# Nanobody substitutions against a Caballeronia sensor kinase

An aspartate on a helix, set among leucines and methionines, marks this site on the target, a periplasmic sensor hybrid histidine kinase from Caballeronia. The sequence used may represent a single domain.

Target sequence: MHDLHGVSVLLVEDESSIAMLMEDMLELLGCNVADCASTLEDACARAQSGSFDVAILDVNLGGHPVYPAAAILREREIPFVFSTGYGHGGVSNEYQGVTILAKPFAMVDLERAVISALASRR

Starting nanobody (VHH): QVQLVESGGRLVQTGGSLRLSCAASGDTSSIFIMGWFRQAPGKEREFVAAITRGRGRTYYADSVAGRFTISRDNAKNTVALQMNSLKPEDTAIYYCAASNSINFFENADYWGQGTQVTVSS

This is the structural model for those sequences.
Amino acid sequence: MHDLHGVSVLLVEDESSIAMLMEDMLELLGCNVADCASTLEDACARAQSGSFDVAILDVNLGGHPVYPAAAILREREIPFVFSTGYGHGGVSNEYQGVTILAKPFAMVDLERAVISALASRR
Amino acid sequence: QVQLVESGGRLVQTGGSLRLSCAASGDTSSIFIMGWFRQAPGKEREFVAAITRGRGRTYYADSVAGRFTISRDNAKNTVALQMNSLKPEDTAIYYCAASNSINFFENADYWGQGTQVTVSS
């Protein structure tokens, strides 16, 4: 049994209905959604100064790639997962090996992705 | 592997109230969200209300907000839709729907057979 109880999550997602559903999924898994960002500017601010164990990053935030926020998290050694929209777009080669969660996904897929990201940190 | 069975649809007068129920059976442990859609004659199916497992966060279409209330009985794997202040435009076949995915609003995984609600003038 994998235990995500108490795992603190930064959620970066530009569509509010999806963000709310993901928040509900994460709570069912025992996680705490520490913060939510819907724009690249907000995501970068939260990535810079926030306190959390793992982040879930929507690759495309209203036409803006999430990569500046991902770079901040990498420098802070905070693990993260990318989520991609319907039709599954590519992720930059710079982030090879980062877990990708393709929409639509079920709660078990989200659980697996978070566990994988946490296992990959030093 | 999930079956959804609706009940409670009937004829009511404008201004009346009605309670619909939906029971889920089968492999229900993966269901994350349940709710209701409706389809009036000659119109497309439209979202009505939904409730998630965990926190029980509720979602409502603008056309029913304040008049309809969705609730969940976790012990019985059922959801109910309390419909108050009914209007003729609420006349439709009401479908229970459920999903284990975030795509519920676009394409739910499981559907009931529907129950007719008719609101007379």

All structures and effects on binding are computed rather than measured, and may be mistaken. Numbering is sequential along each chain and follows no antibody scheme.

The aspartate, target D24, initially meets the binder's CDR1 and CDR2, while CDR3 reaches target L21, M25 and the loop around P104. Both chains have an F105. Each candidate is made from and compared with the working design, the best design up to that point.

## 1. R55Q/F105I

Binder R55 in CDR2 forms a salt bridge with target E27, and binder F105 in CDR3 rests on target L21. Replacing both is predicted to be strongly deleterious, and no reliable bound structure emerges. Glutamine lacks the charge for a salt bridge and isoleucine has less reach than phenylalanine, so either loss could be responsible.

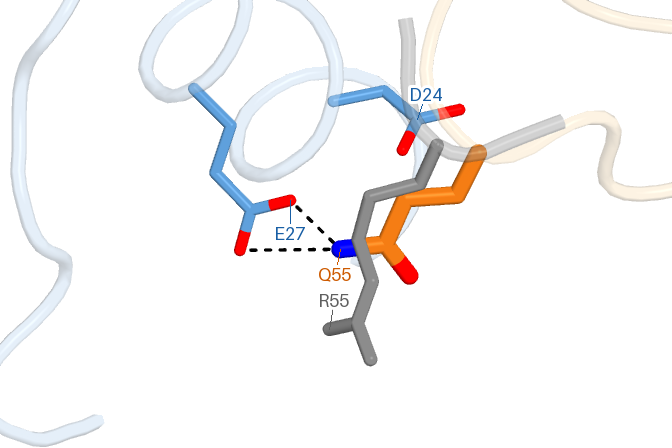
R55Q with target D24 and E27, showing the old side chain in gray, the new one in orange and target residues in blue. Only one of the repeated predictions is pictured each time, with dashes for its possible hydrogen bonds; the text counts only contacts that most of the models share.

## 2. F32W/G54T

In the binder's CDR1, F32 lies across target L21, D24, M25 and L28, while G54 in CDR2 only grazes L28. The calculation heavily disfavors this pair and cannot place the binder with confidence. Both substitutions add bulk near target L28, which suggests crowding against the helix.

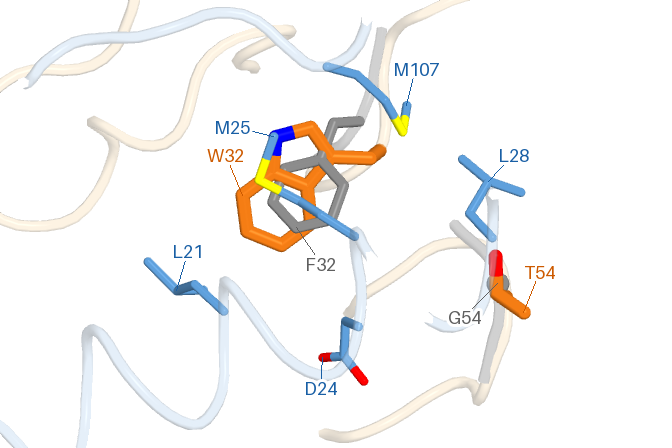
F32W/G54T with target L21, D24, M25, L28 and M107.

## 3. G54L

This candidate changes only binder G54, at the edge of target L28. It is far less likely to bind, by the model, and has no dependable bound arrangement. Replacing the glycine is thus enough to do the damage, perhaps because there is no room for leucine or because CDR2 needs backbone angles that glycine adopts most easily.

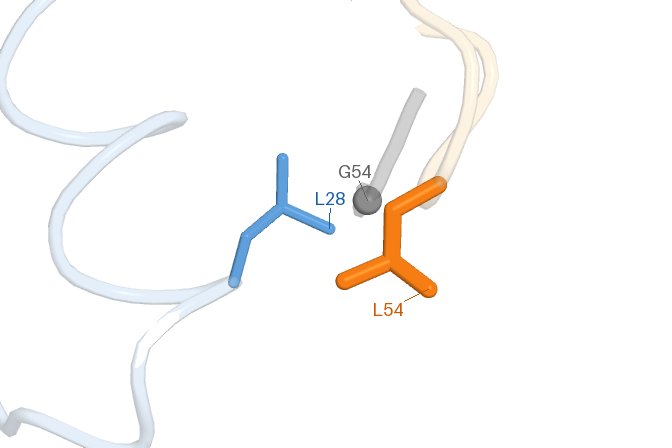
G54L with target L28.

## 4. F32L/N100L

Leucine replaces both binder F32, which covers the target helix, and binder N100, a CDR3 residue in marginal contact with target M25, A106 and M107. The modelled interaction gets weaker.

L32 keeps target L21 and M25 but gives up D24 and L28, and L100 remains peripheral. Binder R57 and Y59 lose target M20 and L21, respectively, although binder F105 gains target S17. Reduced coverage of the helix is a possible cause, but neither substitution is isolated.

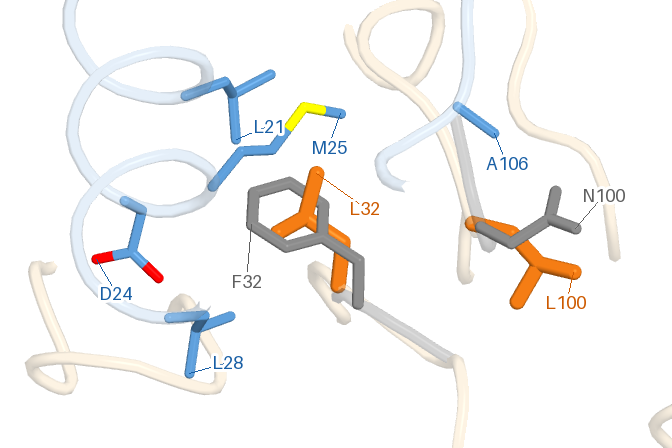
F32L/N100L with target L21, D24, M25, L28 and A106.

## 5. S101T/I102F

In CDR3, binder S101 skims target M25 and the P104–A106 loop. Binder I102 sits against target L21, M25 and K103–F105, with a hydrogen bond between its backbone and that of target F105. The pair is predicted to weaken binding.

T101 settles against target F105 and A106. F102 reaches target M22 but loses K103 and the backbone hydrogen bond, so the larger ring may be holding the two backbones apart.

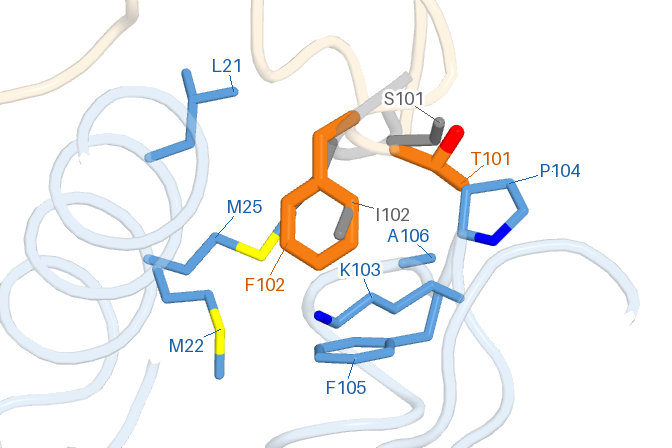
S101T/I102F with target L21, M22, M25, K103, P104, F105 and A106.

## 6. T52H/N103L

Binder T52 in CDR2 hydrogen-bonds to target D24, and binder N103 in CDR3 leans on target P104. Predicted binding weakens sharply with these substitutions, leaving no trustworthy complex to inspect. Histidine may be too large to reproduce the close approach of threonine to the aspartate, though a cost from N103L cannot be excluded.

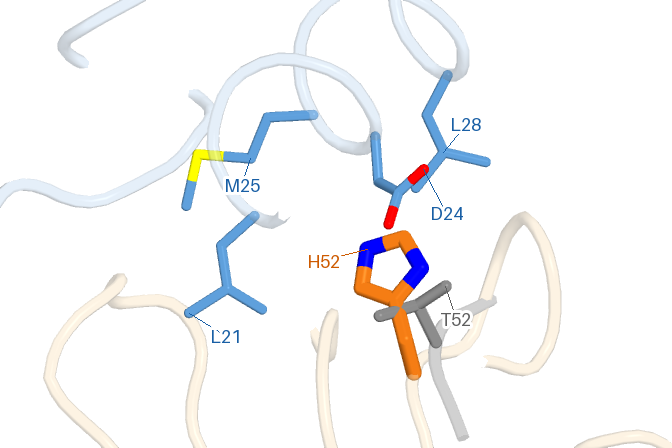
T52H with target L21, D24, M25 and L28.

## 7. N103R

Here binder N103, beside target P104, becomes arginine. The substitution is predicted to be neutral and is not retained. R103 still meets P104, suggesting that this contact tolerates a longer, charged side chain without profiting from it.

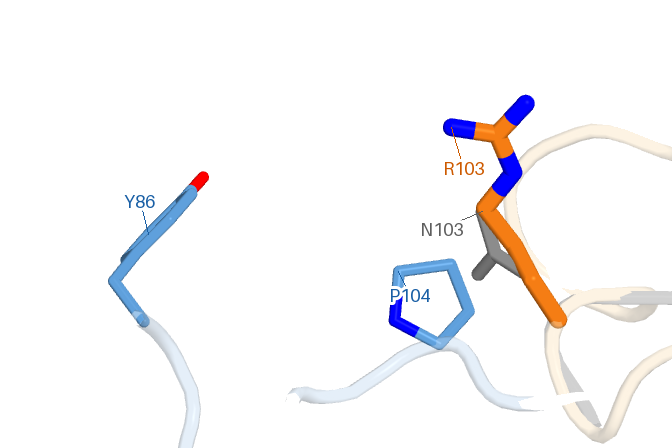
N103R with target Y86 and P104.

## 8. S101A/F105Y

This candidate removes a hydroxyl from binder S101, which brushes the target loop, and adds one to binder F105, which contacts target L21. It is disfavored by the calculation.

A101 stays as loosely engaged as serine, and Y105 keeps target L21 while adding S17. Binder I102 gains target M22, and binder R57 loses target M20. These modest shifts do not explain the decline.

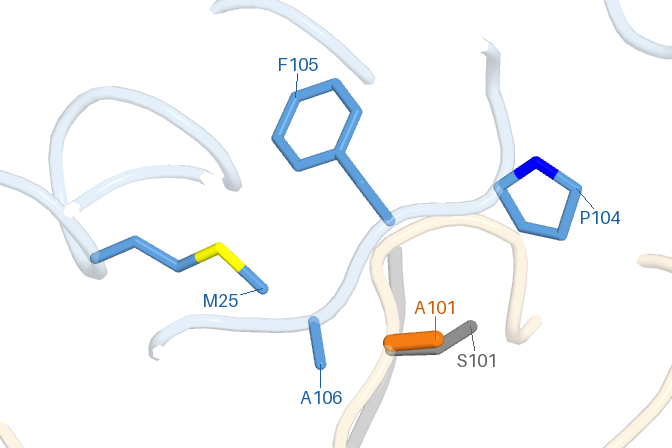
S101A with target M25, P104, F105 and A106.

## 9. S101P

Proline takes the place of binder S101, which lightly touches target M25, P104, F105 and A106. The modelled interaction gets much weaker, and the binder's placement becomes uncertain. Proline restricts the backbone and removes its amide hydrogen, which could distort CDR3 just where binder I102 pairs with the target loop.

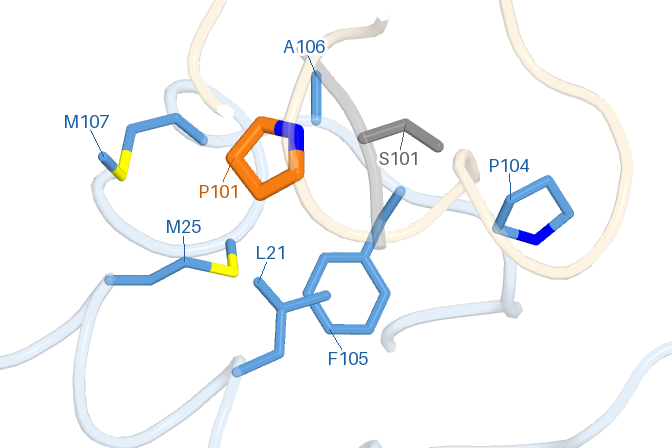
S101P with target L21, M25, P104, F105, A106 and M107.

## 10. F32Y/R57K

Binder F32 spans the target helix from L21 to L28. Binder R57 in CDR2 lies along target M20 and D24 and forms salt bridges with E23 and D24. The calculation is essentially indifferent to this pair, so the starting sequence remains the working design.

Y32 gains a hydrogen bond to target D24 as binder T52 loses its own, and the ring leaves target L21 and L28. K57 touches D24 without the salt bridges. New contacts, including binder I33 against target L21, may offset these losses.

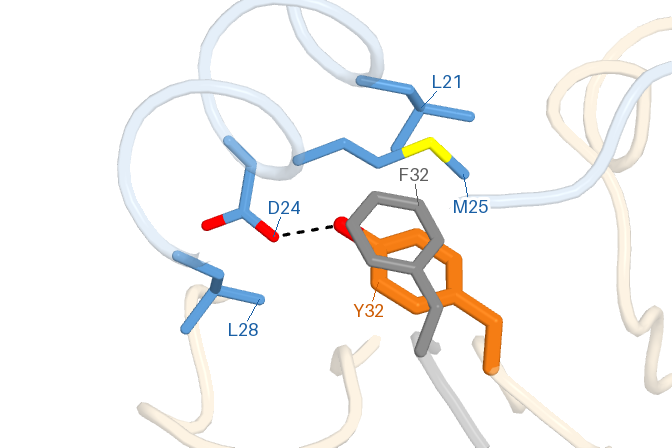
F32Y with target L21, D24, M25 and L28.

## 11. R53Y

Binder R53 in CDR2 makes only glancing contact with target L28 and M107. Tyrosine leaves predicted binding about the same and is not adopted. Y53 just reaches L28, consistent with a rim position where neither side chain contributes much.

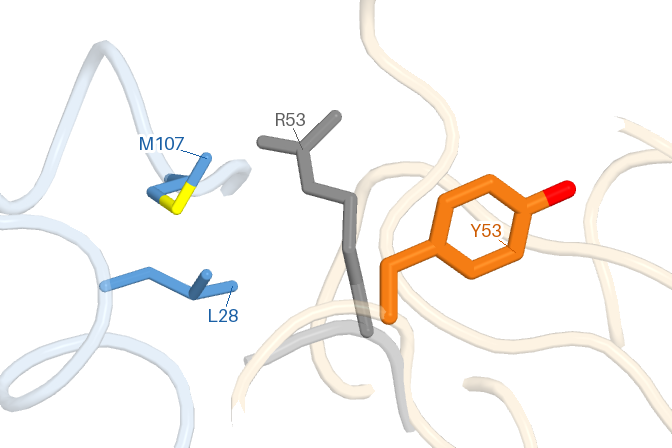
R53Y with target L28 and M107.

## 12. F32L/S101T

Two earlier substitutions are combined, at binder F32 on the target helix and binder S101 near the target loop. Together they are predicted to be beneficial, and the candidate becomes the working design.

L32 now contacts target M25 and M107, and T101 fits against target F105 and A106. The backbones of binder G54 and R55 gain hydrogen bonds to target D24. Binder I33 picks up target L21, while binder Y59 and F105 release it.

The smaller residue at 32 and the extra methyl at 101 may jointly let CDR2 settle around the aspartate. Each was disfavored with another partner, so either those partners, N100L and I102F, carried the cost or the benefit needs this combination.

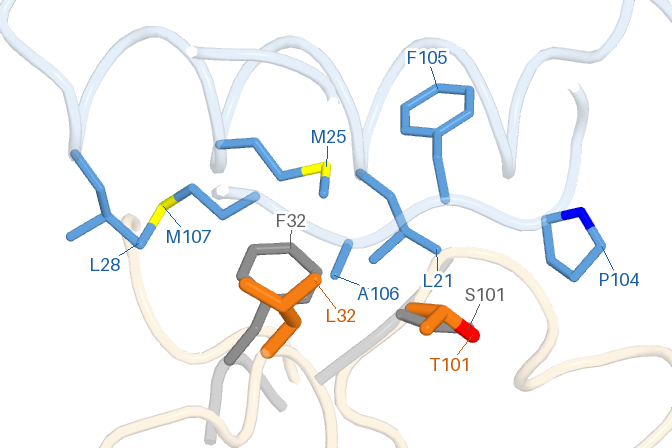
F32L/S101T with target L21, M25, L28, P104, F105, A106 and M107.

## 13. I102T/N103D

Binder I102 bridges target L21 and M25 and the K103–F105 stretch, while binder N103 adjoins target P104. Changing both is predicted to strengthen binding, and the pair is carried forward.

T102 gives up target K103 and P104 but keeps L21, M25 and F105. It preserves the backbone pairing and adds a side-chain hydrogen bond to the backbone of target F105. D103 stays on P104. Threonine is branched like isoleucine but offers a hydroxyl, a plausible source of the gain, although the aspartate may also contribute.

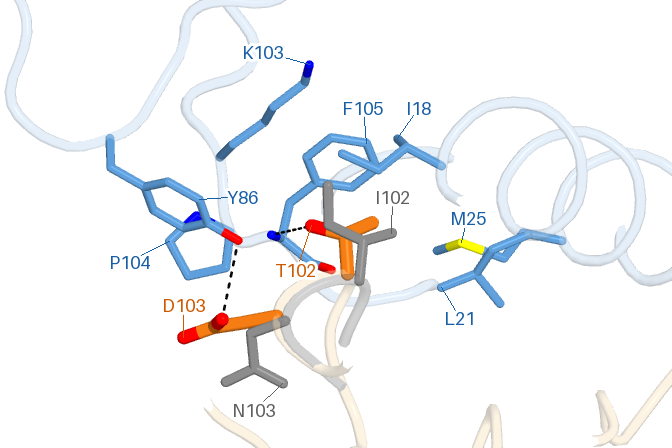
I102T/N103D with target I18, L21, M25, Y86, K103, P104 and F105.

## 14. T52I/F105M

In the working design, binder T52 hydrogen-bonds to target D24 and binder F105 now rests on target S17. With both replaced, the nanobody is much less likely to bind, by the model.

I52 touches target L21 and D24, but its side chain cannot hydrogen-bond. The backbone bonds from binder G54 and R55 to D24 also vanish, binder L32 leaves target M107, and M105 scarcely reaches S17. Depriving a carboxylate of its polar partners probably accounts for part of the penalty.

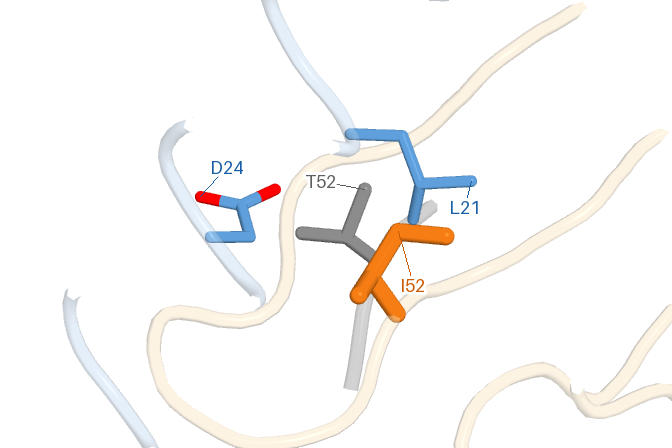
T52I with target L21 and D24.

## 15. I33L/T52I

Binder T52, the partner of target D24, again becomes isoleucine, this time with leucine replacing binder I33, a CDR1 residue against target L21. The combination is predicted to be deleterious.

L33 keeps its contact, but D24 again loses its hydrogen bonds to binder positions 52, 54 and 55. Binder R57 also loses a salt bridge that it makes with target E27 in the working design. The repeated pattern points to the threonine hydroxyl as an organizer of CDR2, although T52I is not tested alone.

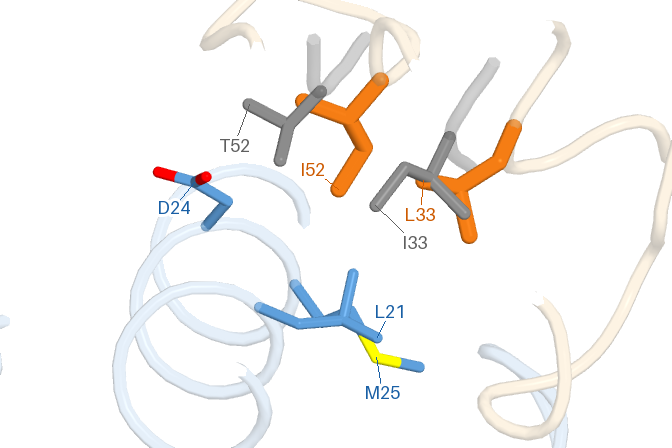
I33L/T52I with target L21, D24 and M25.

## 16. R57K

Binder R57 lies against target M20 and forms salt bridges with E23, D24 and E27. Lysine is favored by the calculation and enters the working design.

K57 keeps only the E27 salt bridge but runs alongside target M20, E23 and D24. Binder T52, Y59 and F105 gain contact with target M20, S16 and I18, respectively, while binder R55 packs less closely on E27. The slimmer cation may permit a closer overall fit. R57K was neutral alongside F32Y in the starting design, so its benefit may depend on the surrounding residues.

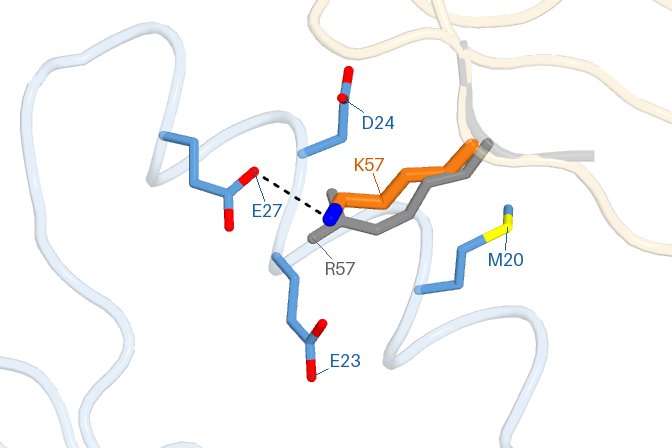
R57K with target M20, E23, D24 and E27.

## The resulting design and the target's preferences

The best design is candidate 16, carrying F32L/R57K/S101T/I102T/N103D. It is predicted to bind far better than the starting nanobody, and its interface is modelled with confidence.

Final sequence: QVQLVESGGRLVQTGGSLRLSCAASGDTSSILIMGWFRQAPGKEREFVAAITRGRGKTYYADSVAGRFTISRDNAKNTVALQMNSLKPEDTAIYYCAASNTTDFFENADYWGQGTQVTVSS

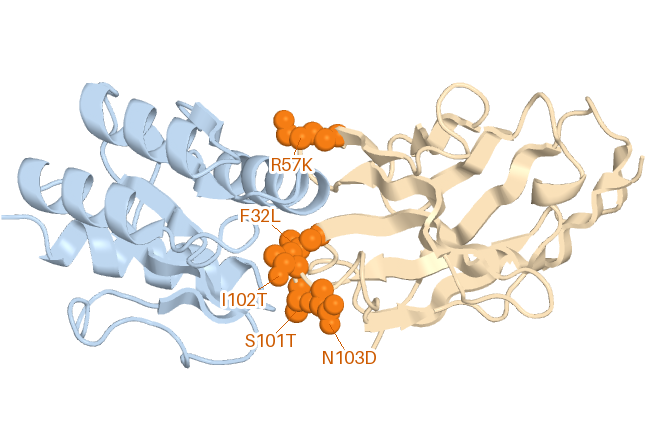
The whole final complex, with the target in pale blue, the binder in pale orange and side chains that differ from the start as orange spheres.

At the target's acidic helix, the predictions favor a CDR2 that surrounds D24 with hydrogen bonds, supplied by the small hydroxyl side chain of binder T52 and the backbones of G54 and R55. Positive side chains at binder 55 and 57 complement target E27, with lysine preferred at 57 in this setting.

For target L21, M25 and M107, the favored design uses medium-sized aliphatic residues, binder L32 and I33. The aromatic binder residues Y59 and F105 cover target S16–I18. At the target loop, the predictions favor threonines at binder 101 and 102, the latter hydrogen-bonding to the backbone of target F105 through both main chain and side chain. Binder positions 53 and 103 appear more tolerant.

The calculations argue against leucine for binder G54 and proline at 101. On the less direct evidence of paired substitutions, they also discourage losing the hydroxyl at 52, the charge at 55 or the phenylalanine at binder 105, and placing tryptophan at 32 or a bulky ring at 102.